Editing a minibinder against a winged helix-turn-helix domain

A phenylalanine lies on a helix of the target, its ring set between a neighbouring tyrosine and a pair of lysines. The target is a winged helix-turn-helix domain-containing protein from the Terrabacteria group, possibly just one domain of it, and the binder is a helical minibinder of 85 residues. All structures and outcomes here are computed, and none has been checked by experiment.

Target sequence: MLARIRVLTRRKGEVIIEKIEFGDLVLSLSTCELECNGKSIHLAYKEFEIMKLLMYHPKILTSKEELINSVWGNDREAIDNNVEAYISFLRKKLLFLKSKVTIKVIRKVGYHLEYSDA

Starting binder: SREEFRNMRRGYRGLVREARRALRSGRPTARQYQNFLYEIGDFQDFFAENGPGNADAEAALRRLRRYRRRFERAYARAKREEAAQ

Predicted starting complex, target first:
Amino acid sequence: MLARIRVLTRRKGEVIIEKIEFGDLVLSLSTCELECNGKSIHLAYKEFEIMKLLMYHPKILTSKEELINSVWGNDREAIDNNVEAYISFLRKKLLFLKSKVTIKVIRKVGYHLEYSDA
Amino acid sequence: SREEFRNMRRGYRGLVREARRALRSGRPTARQYQNFLYEIGDFQDFFAENGPGNADAEAALRRLRRYRRRFERAYARAKREEAAQ
Repeated sequence: MLARIRVLTRRKGEVIIEKIEFGDLVLSLSTCELECNGKSIHLAYKEFEIMKLLMYHPKILTSKEELINSVWGNDREAIDNNVEAYISFLRKKLLFLKSKVTIKVIRKVGYHLEYSDA
Repeated sequence: SREEFRNMRRGYRGLVREARRALRSGRPTARQYQNFLYEIGDFQDFFAENGPGNADAEAALRRLRRYRRRFERAYARAKREEAAQ
């Protein structure tokens, strides 16, 4: 299943991307909330940025280095930031939402999303 | 697990370093403050769940509370200075 991007074009012809959808998930870009099955939960800043990247191209692997560069930038103190901590928080929030989306890791390659439509 | 706990400690330490940098600037923004508050919540929950009888988790909780208070005070000062201009 491919990601679906809801574009809300408003005011003066500007294109505004408000939501990204994949499987049973909807991520609100304006509120940083992840919604599933009538429930929603707020994502902390780095969780939101990671989830946004993963949901944008859910079947494409995103490397740990790419996550670090996108979320922490080129800050030297961020080089050893623990992406695994934020992935763990996201997995717990997906469980809370009872989502059928999982974050998969291919060791030494990267992360992607899977949706189990059963 | 021990690996999960190690990962959480590394992430929490990274967050504290970011907060220290913002506080040393003397002018933390509303965005920096809001981001910090959202970020520490999940770490606080993790360390509280693993806290009783774990000195490292208890120390992390105390340190996060101290940095939250410092950030809050610095942000409040910055807002008062803006209103006075």

That ring is the target's Phe89. The binder covers it with Met8 from helix 1 and Phe43 from helix 2, which also touches the target's Ala85 and Tyr86. Around this nonpolar patch, the binder's Glu18 and Glu39 meet the target's Lys46, while its Arg17 and Arg21 pair with the target's Glu77. Each mutant is built on the working design, the best so far, and compared with it.

The first mutant, R17Y with F43L, is predicted to weaken binding greatly. On helix 1, Tyr17 trades a salt bridge to the target's Glu77 for hydrogen bonds and lies against its Ile79. On helix 2, Leu43 still reaches the target's Phe89 but loses Ala85 and Tyr86. The binder's Glu18 also gives up its hydrogen bond to the target's Trp72. Either the lost charge or the thinner nonpolar cover could be responsible.

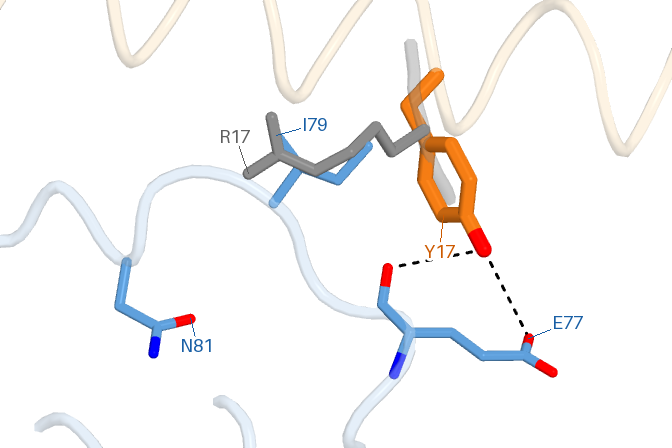
R17Y near the target's Glu77, Ile79 and Asn81, with the old side chain gray, the new one orange and target residues blue. Dashes in these pictures mark polar contacts in a single prediction; the text follows the consensus of the predictions, so the two can differ.

With G14H, R17H and R21Y on helix 1, the modelled interaction gets much weaker. The mutant cannot be placed reliably, so only the old contacts offer clues. Both arginines paired with the target's Glu77, and their replacements are largely uncharged. Histidine also adds bulk where the binder's Gly14 just grazed the target's Asn81.

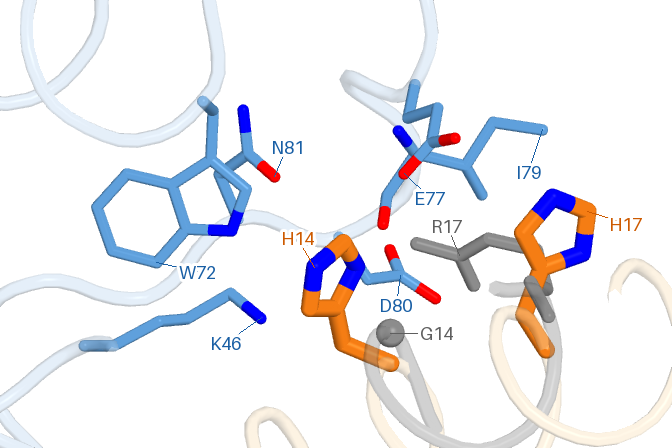
G14H and R17H with the target's Lys46, Trp72, Glu77, Ile79, Asp80 and Asn81.

L15M with E39Q underperforms badly in silico, and its docking is uncertain. The binder's Leu15 only brushed the target's Lys46, whereas Glu39 hydrogen-bonded to the Lys46 backbone and to the target's Tyr86. Glutamine keeps glutamate's shape but drops its charge, which may matter beside a lysine, though the two edits cannot be separated.

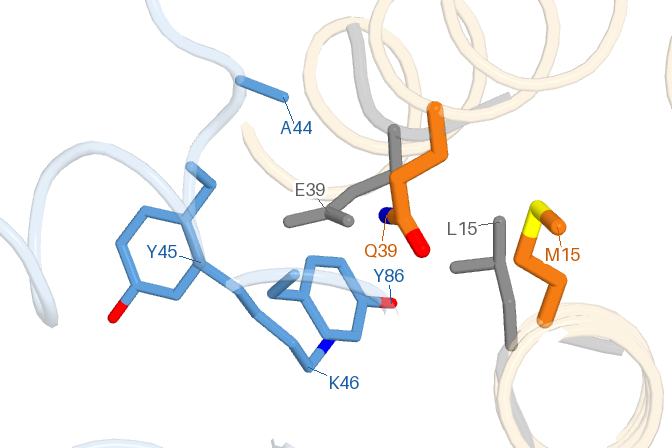
E39Q and L15M laid onto the earlier design's pose, near the target's Ala44, Tyr45, Lys46 and Tyr86.

The mutant combining R10Q, G11H and D42Q is far inferior by the score, with no dependable binding geometry. The binder's Arg10 rested against the target's Asn82, and Gly11 lay close to Asn82 and Tyr86, where a histidine may not fit. On helix 2, Asp42 touched the target's Phe89 and paired with Lys93, a salt bridge that glutamine cannot make.

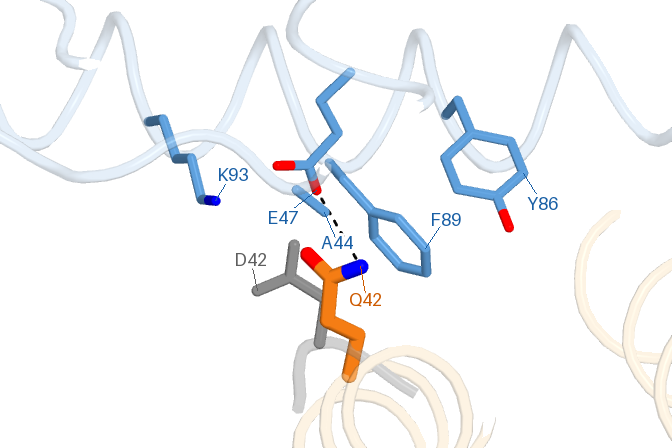
D42Q among the target's Ala44, Glu47, Tyr86, Phe89 and Lys93.

L15F with E39R is predicted to diminish binding sharply. The modelled complex is too uncertain to read. The binder's Leu15 and Glu39 both sat by the target's Lys46, so the edits bring a larger ring and a positive charge toward that lysine. Repulsion is a plausible cause.

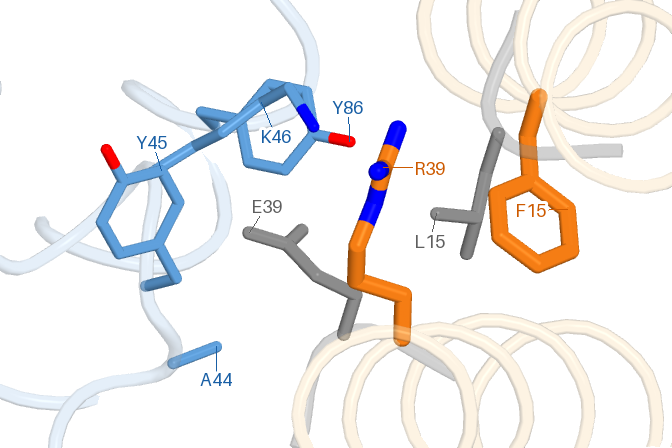
E39R and L15F superposed on the earlier design's pose, with the target's Ala44, Tyr45, Lys46 and Tyr86.

E39K and F43N together leave the modelled interaction much weaker and the binder without a settled position. Lysine reverses the charge facing the target's Lys46, while asparagine puts a small polar group where a ring covered the target's Ala85, Tyr86 and Phe89. Either could be costly.

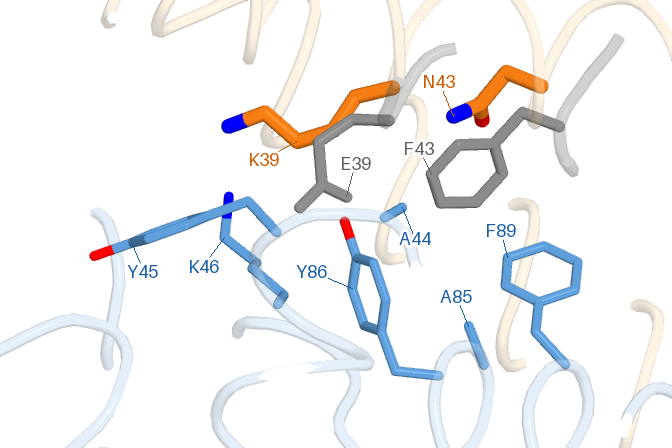
E39K and F43N on the earlier design's pose, near the target's Lys46, Ala85, Tyr86 and Phe89.

The pair E39D and F43L is predicted to weaken binding severely, and no trustworthy arrangement emerges. Aspartate keeps the charge but may be too short to reach both Lys46 and Tyr86 on the target. F43L was also in the unfavorable first mutant, however, so this says little about aspartate alone.

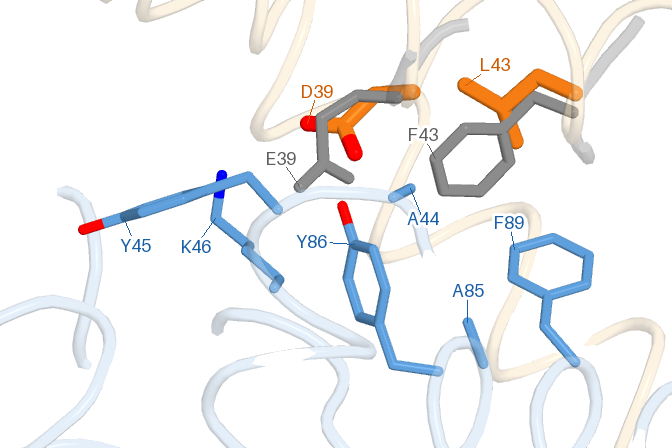
E39D and F43L overlaid on the earlier design's pose, with the target's Lys46, Ala85, Tyr86 and Phe89.

With E39Y and D42Y, the binder underperforms by a wide margin in silico. Its placement is unresolved. These helix 2 acids faced the target's Lys46 and Lys93, and tyrosines remove both charges while adding bulk. Aromatic neighbours on the target apparently do not make up for that.

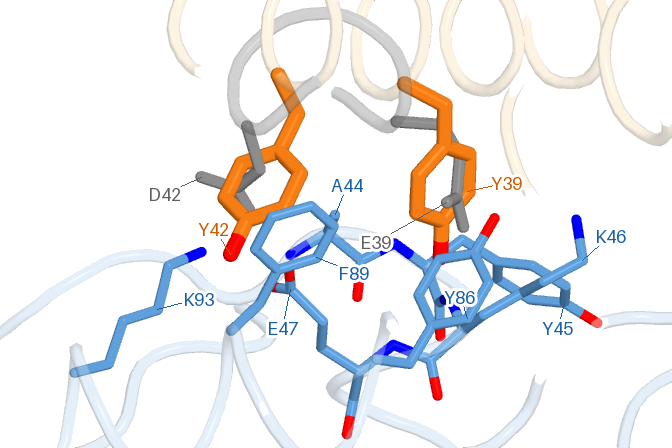
E39Y and D42Y on the earlier design's pose, near the target's Lys46, Glu47, Tyr86, Phe89 and Lys93.

The mutant carrying S25E and R31V is predicted to boost binding. Neither position 25 on helix 1 nor position 31 on helix 2 touches the target consistently, before or after, so contacts do not explain the gain. The edits make the binder less positive, which might suit a lysine-bearing site. Both enter the working design.

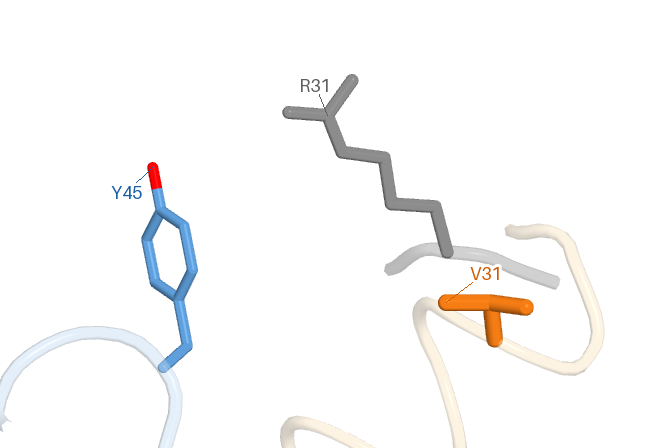
R31V with the target's Tyr45.

E39L with F43W is far inferior by the score. In the working design, Glu39 forms a salt bridge with the target's Lys46 and a hydrogen bond with Tyr86. Leu39 makes neither and simply leans on the target's Ala44 and Tyr86. Trp43 keeps the target's Ala85 and Phe89 but loses Tyr86, and the hydrogen bond from the binder's Glu18 to the target's Trp72 disappears. More nonpolar bulk seems a poor substitute for the original fit.

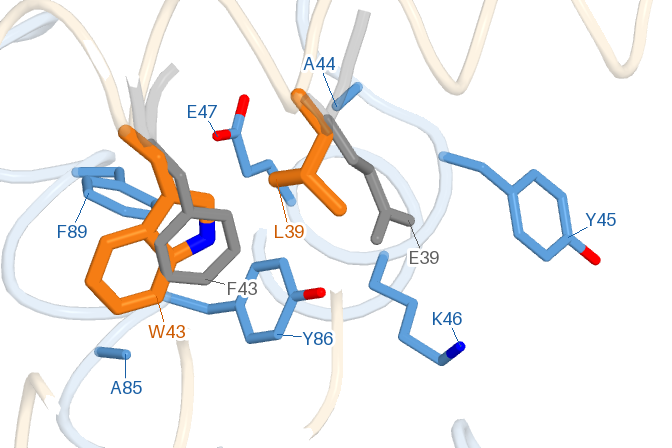
E39L and F43W with the target's Ala44, Lys46, Ala85, Tyr86 and Phe89.

With M8V, N35D and Q44E, the modelled interaction gets stronger. Val8 on helix 1 keeps methionine's contacts with the target's Ala85 and Phe89. Asp35 on helix 2 still lies against the target's Tyr45 and adds a hydrogen bond to its backbone, while position 44 stays out of the interface. The binder's Phe46 now meets the target's Phe89 and its Glu4 hydrogen-bonds to the target's Ser88, although Phe43 slips off Ala85. The smaller valine may let the helices settle differently, but no edit can be credited alone. All three join the working design.

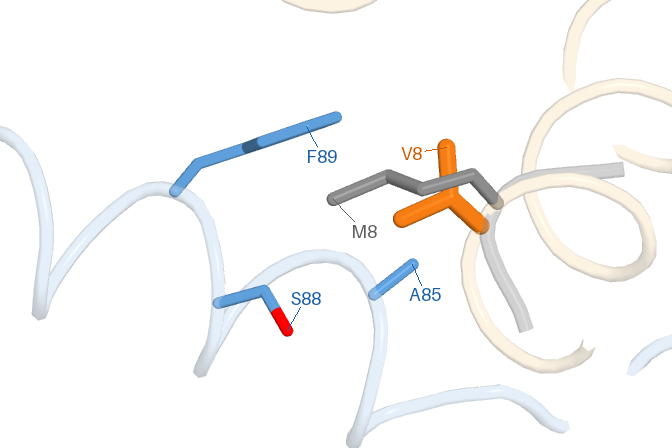
M8V beside the target's Ala85, Ser88 and Phe89.

R10Q, D42V and E49Y together are predicted to diminish binding greatly, and the model finds no convincing fit. The binder's Arg10 only skimmed the target's loop from Ile79 to Asn82. Its Asp42 and Glu49, on helix 2, paired with the target's Lys93 and Lys92, so the loss of those salt bridges is the likelier explanation.

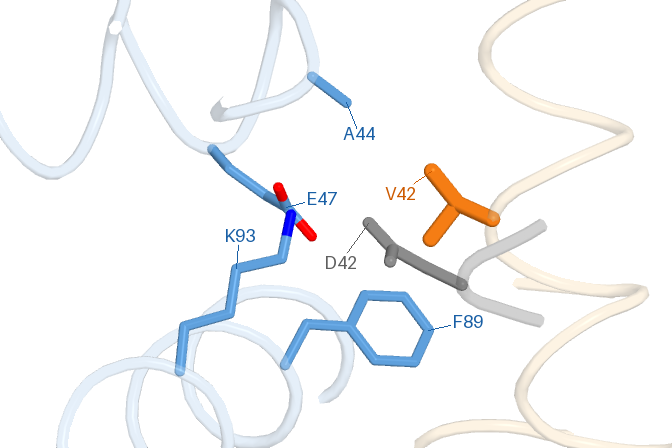
D42V with the target's Ala44, Glu47, Phe89 and Lys93.

E4P with D42S underperforms in silico. Pro4 loses the hydrogen bond to the target's Ser88 and may disturb the start of helix 1. Ser42 stays against the target's Phe89 and replaces a like-charge approach to Glu47 with a hydrogen bond, but it gives up the salt bridge to Lys93. Relieving that repulsion does not appear to cover the combined losses.

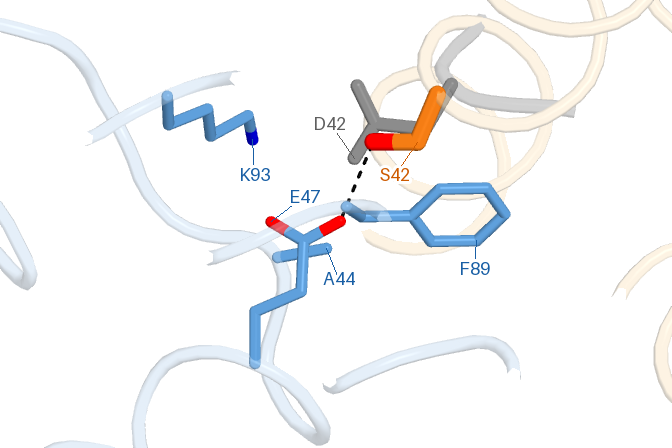
D42S near the target's Ala44, Glu47, Phe89 and Lys93.

The mutant with R21D, D35N and F43L is predicted to weaken binding greatly. The binder's Arg21, by now paired with the target's Asp75, gives way to an aspartate with no lasting partner. Asn35 keeps the same contacts with the target's Tyr45. Leu43 again loses the target's Tyr86, while the binder's Glu39 loses its salt bridge to Lys46 and its Phe46 leaves Phe89. The recurrence of F43L in poor mutants suggests that the ring helps seat helix 2.

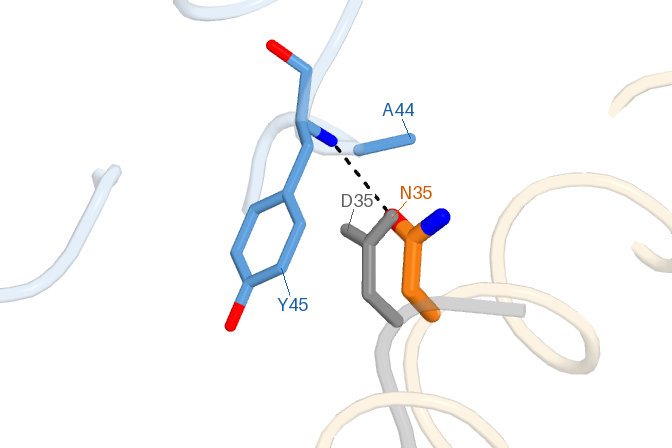
D35N beside the target's Ala44 and Tyr45.

E3K, E4V and D35F make the modelled interaction far weaker, with no reliable docking. The binder's Glu3 paired with the target's Arg107, which a lysine should repel. Valine cannot reproduce Glu4's hydrogen bond to the target's Ser88, and phenylalanine has no polar group to offer the backbone of the target's Tyr45. Any of these could contribute.

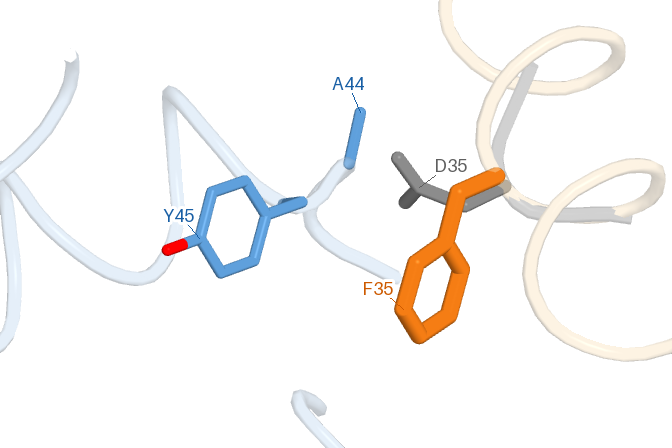
D35F laid onto the earlier design's pose, next to the target's Ala44 and Tyr45.

R21A with D35Q leaves predicted binding about the same. Ala21 drops the salt bridge to the target's Asp75, while Gln35 preserves both the contact with the target's Tyr45 and the hydrogen bond to its backbone. Unless the effects cancel, that salt bridge is dispensable and position 35 needs no charge. The working design stays as it is.

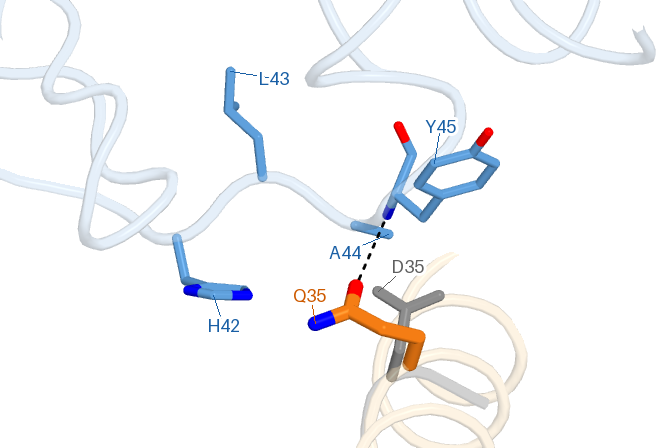
D35Q with the target's His42, Leu43, Ala44 and Tyr45.

The mutant with L15F, V31A and K79R is about level by the score and is not kept. Phe15 only brushes the target's Tyr86, and binder positions 31 and 79, the latter on helix 3, remain clear of the target. Since L15F is tolerated here, E39R probably caused the earlier loss when the two were paired.

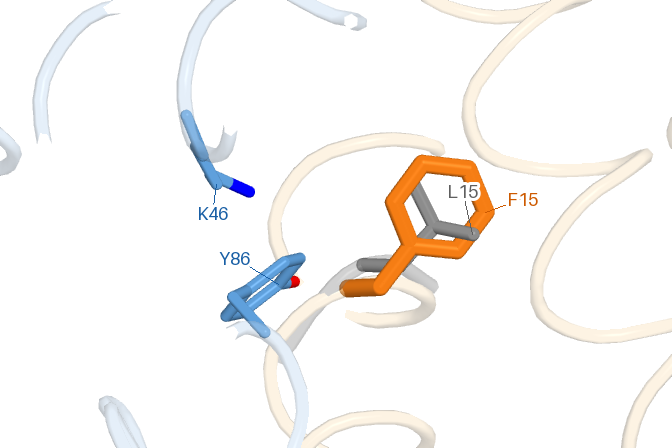
L15F near the target's Lys46 and Tyr86.

The best design overall carries M8V, S25E, R31V, N35D and Q44E. It is predicted to bind far better than the start, with a confidently modelled interface.

Final binder: SREEFRNVRRGYRGLVREARRALREGRPTAVQYQDFLYEIGDFEDFFAENGPGNADAEAALRRLRRYRRRFERAYARAKREEAAQ

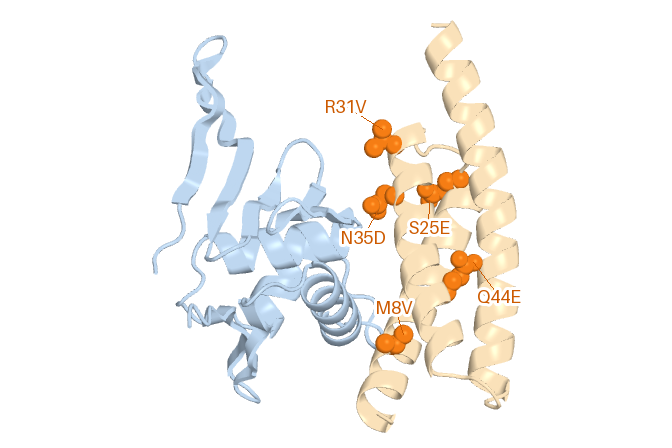
The whole final complex, with the target pale blue, the binder pale orange and side chains that differ from the start as orange spheres.

For this target, the predictions favor nonpolar cover over Phe89, supplied by the binder's Val8, Phe43 and Phe46, with Phe43 also reaching the target's Tyr86. Around that patch they favor acids facing the target's basic residues: Glu18 and Glu39 at Lys46, Asp42 at Lys93, Glu49 at Lys92 and Glu3 at Arg107. The binder's Glu4 adds a hydrogen bond to the target's Ser88, Tyr38 rests against the target's His42 and Ala44, and Arg17 ends up paired with the target's Asp80. Position 35 suits an acid or amide that can hydrogen-bond to the backbone of the target's Tyr45, while positions 15 and 21 appear more forgiving.

The predictions argue against replacing the binder's Glu39 or Phe43, removing the acid at position 42, or setting positive charges opposite the target's lysines and arginine. Every such change came with other edits, so these cautions rest on recurring patterns rather than isolated effects.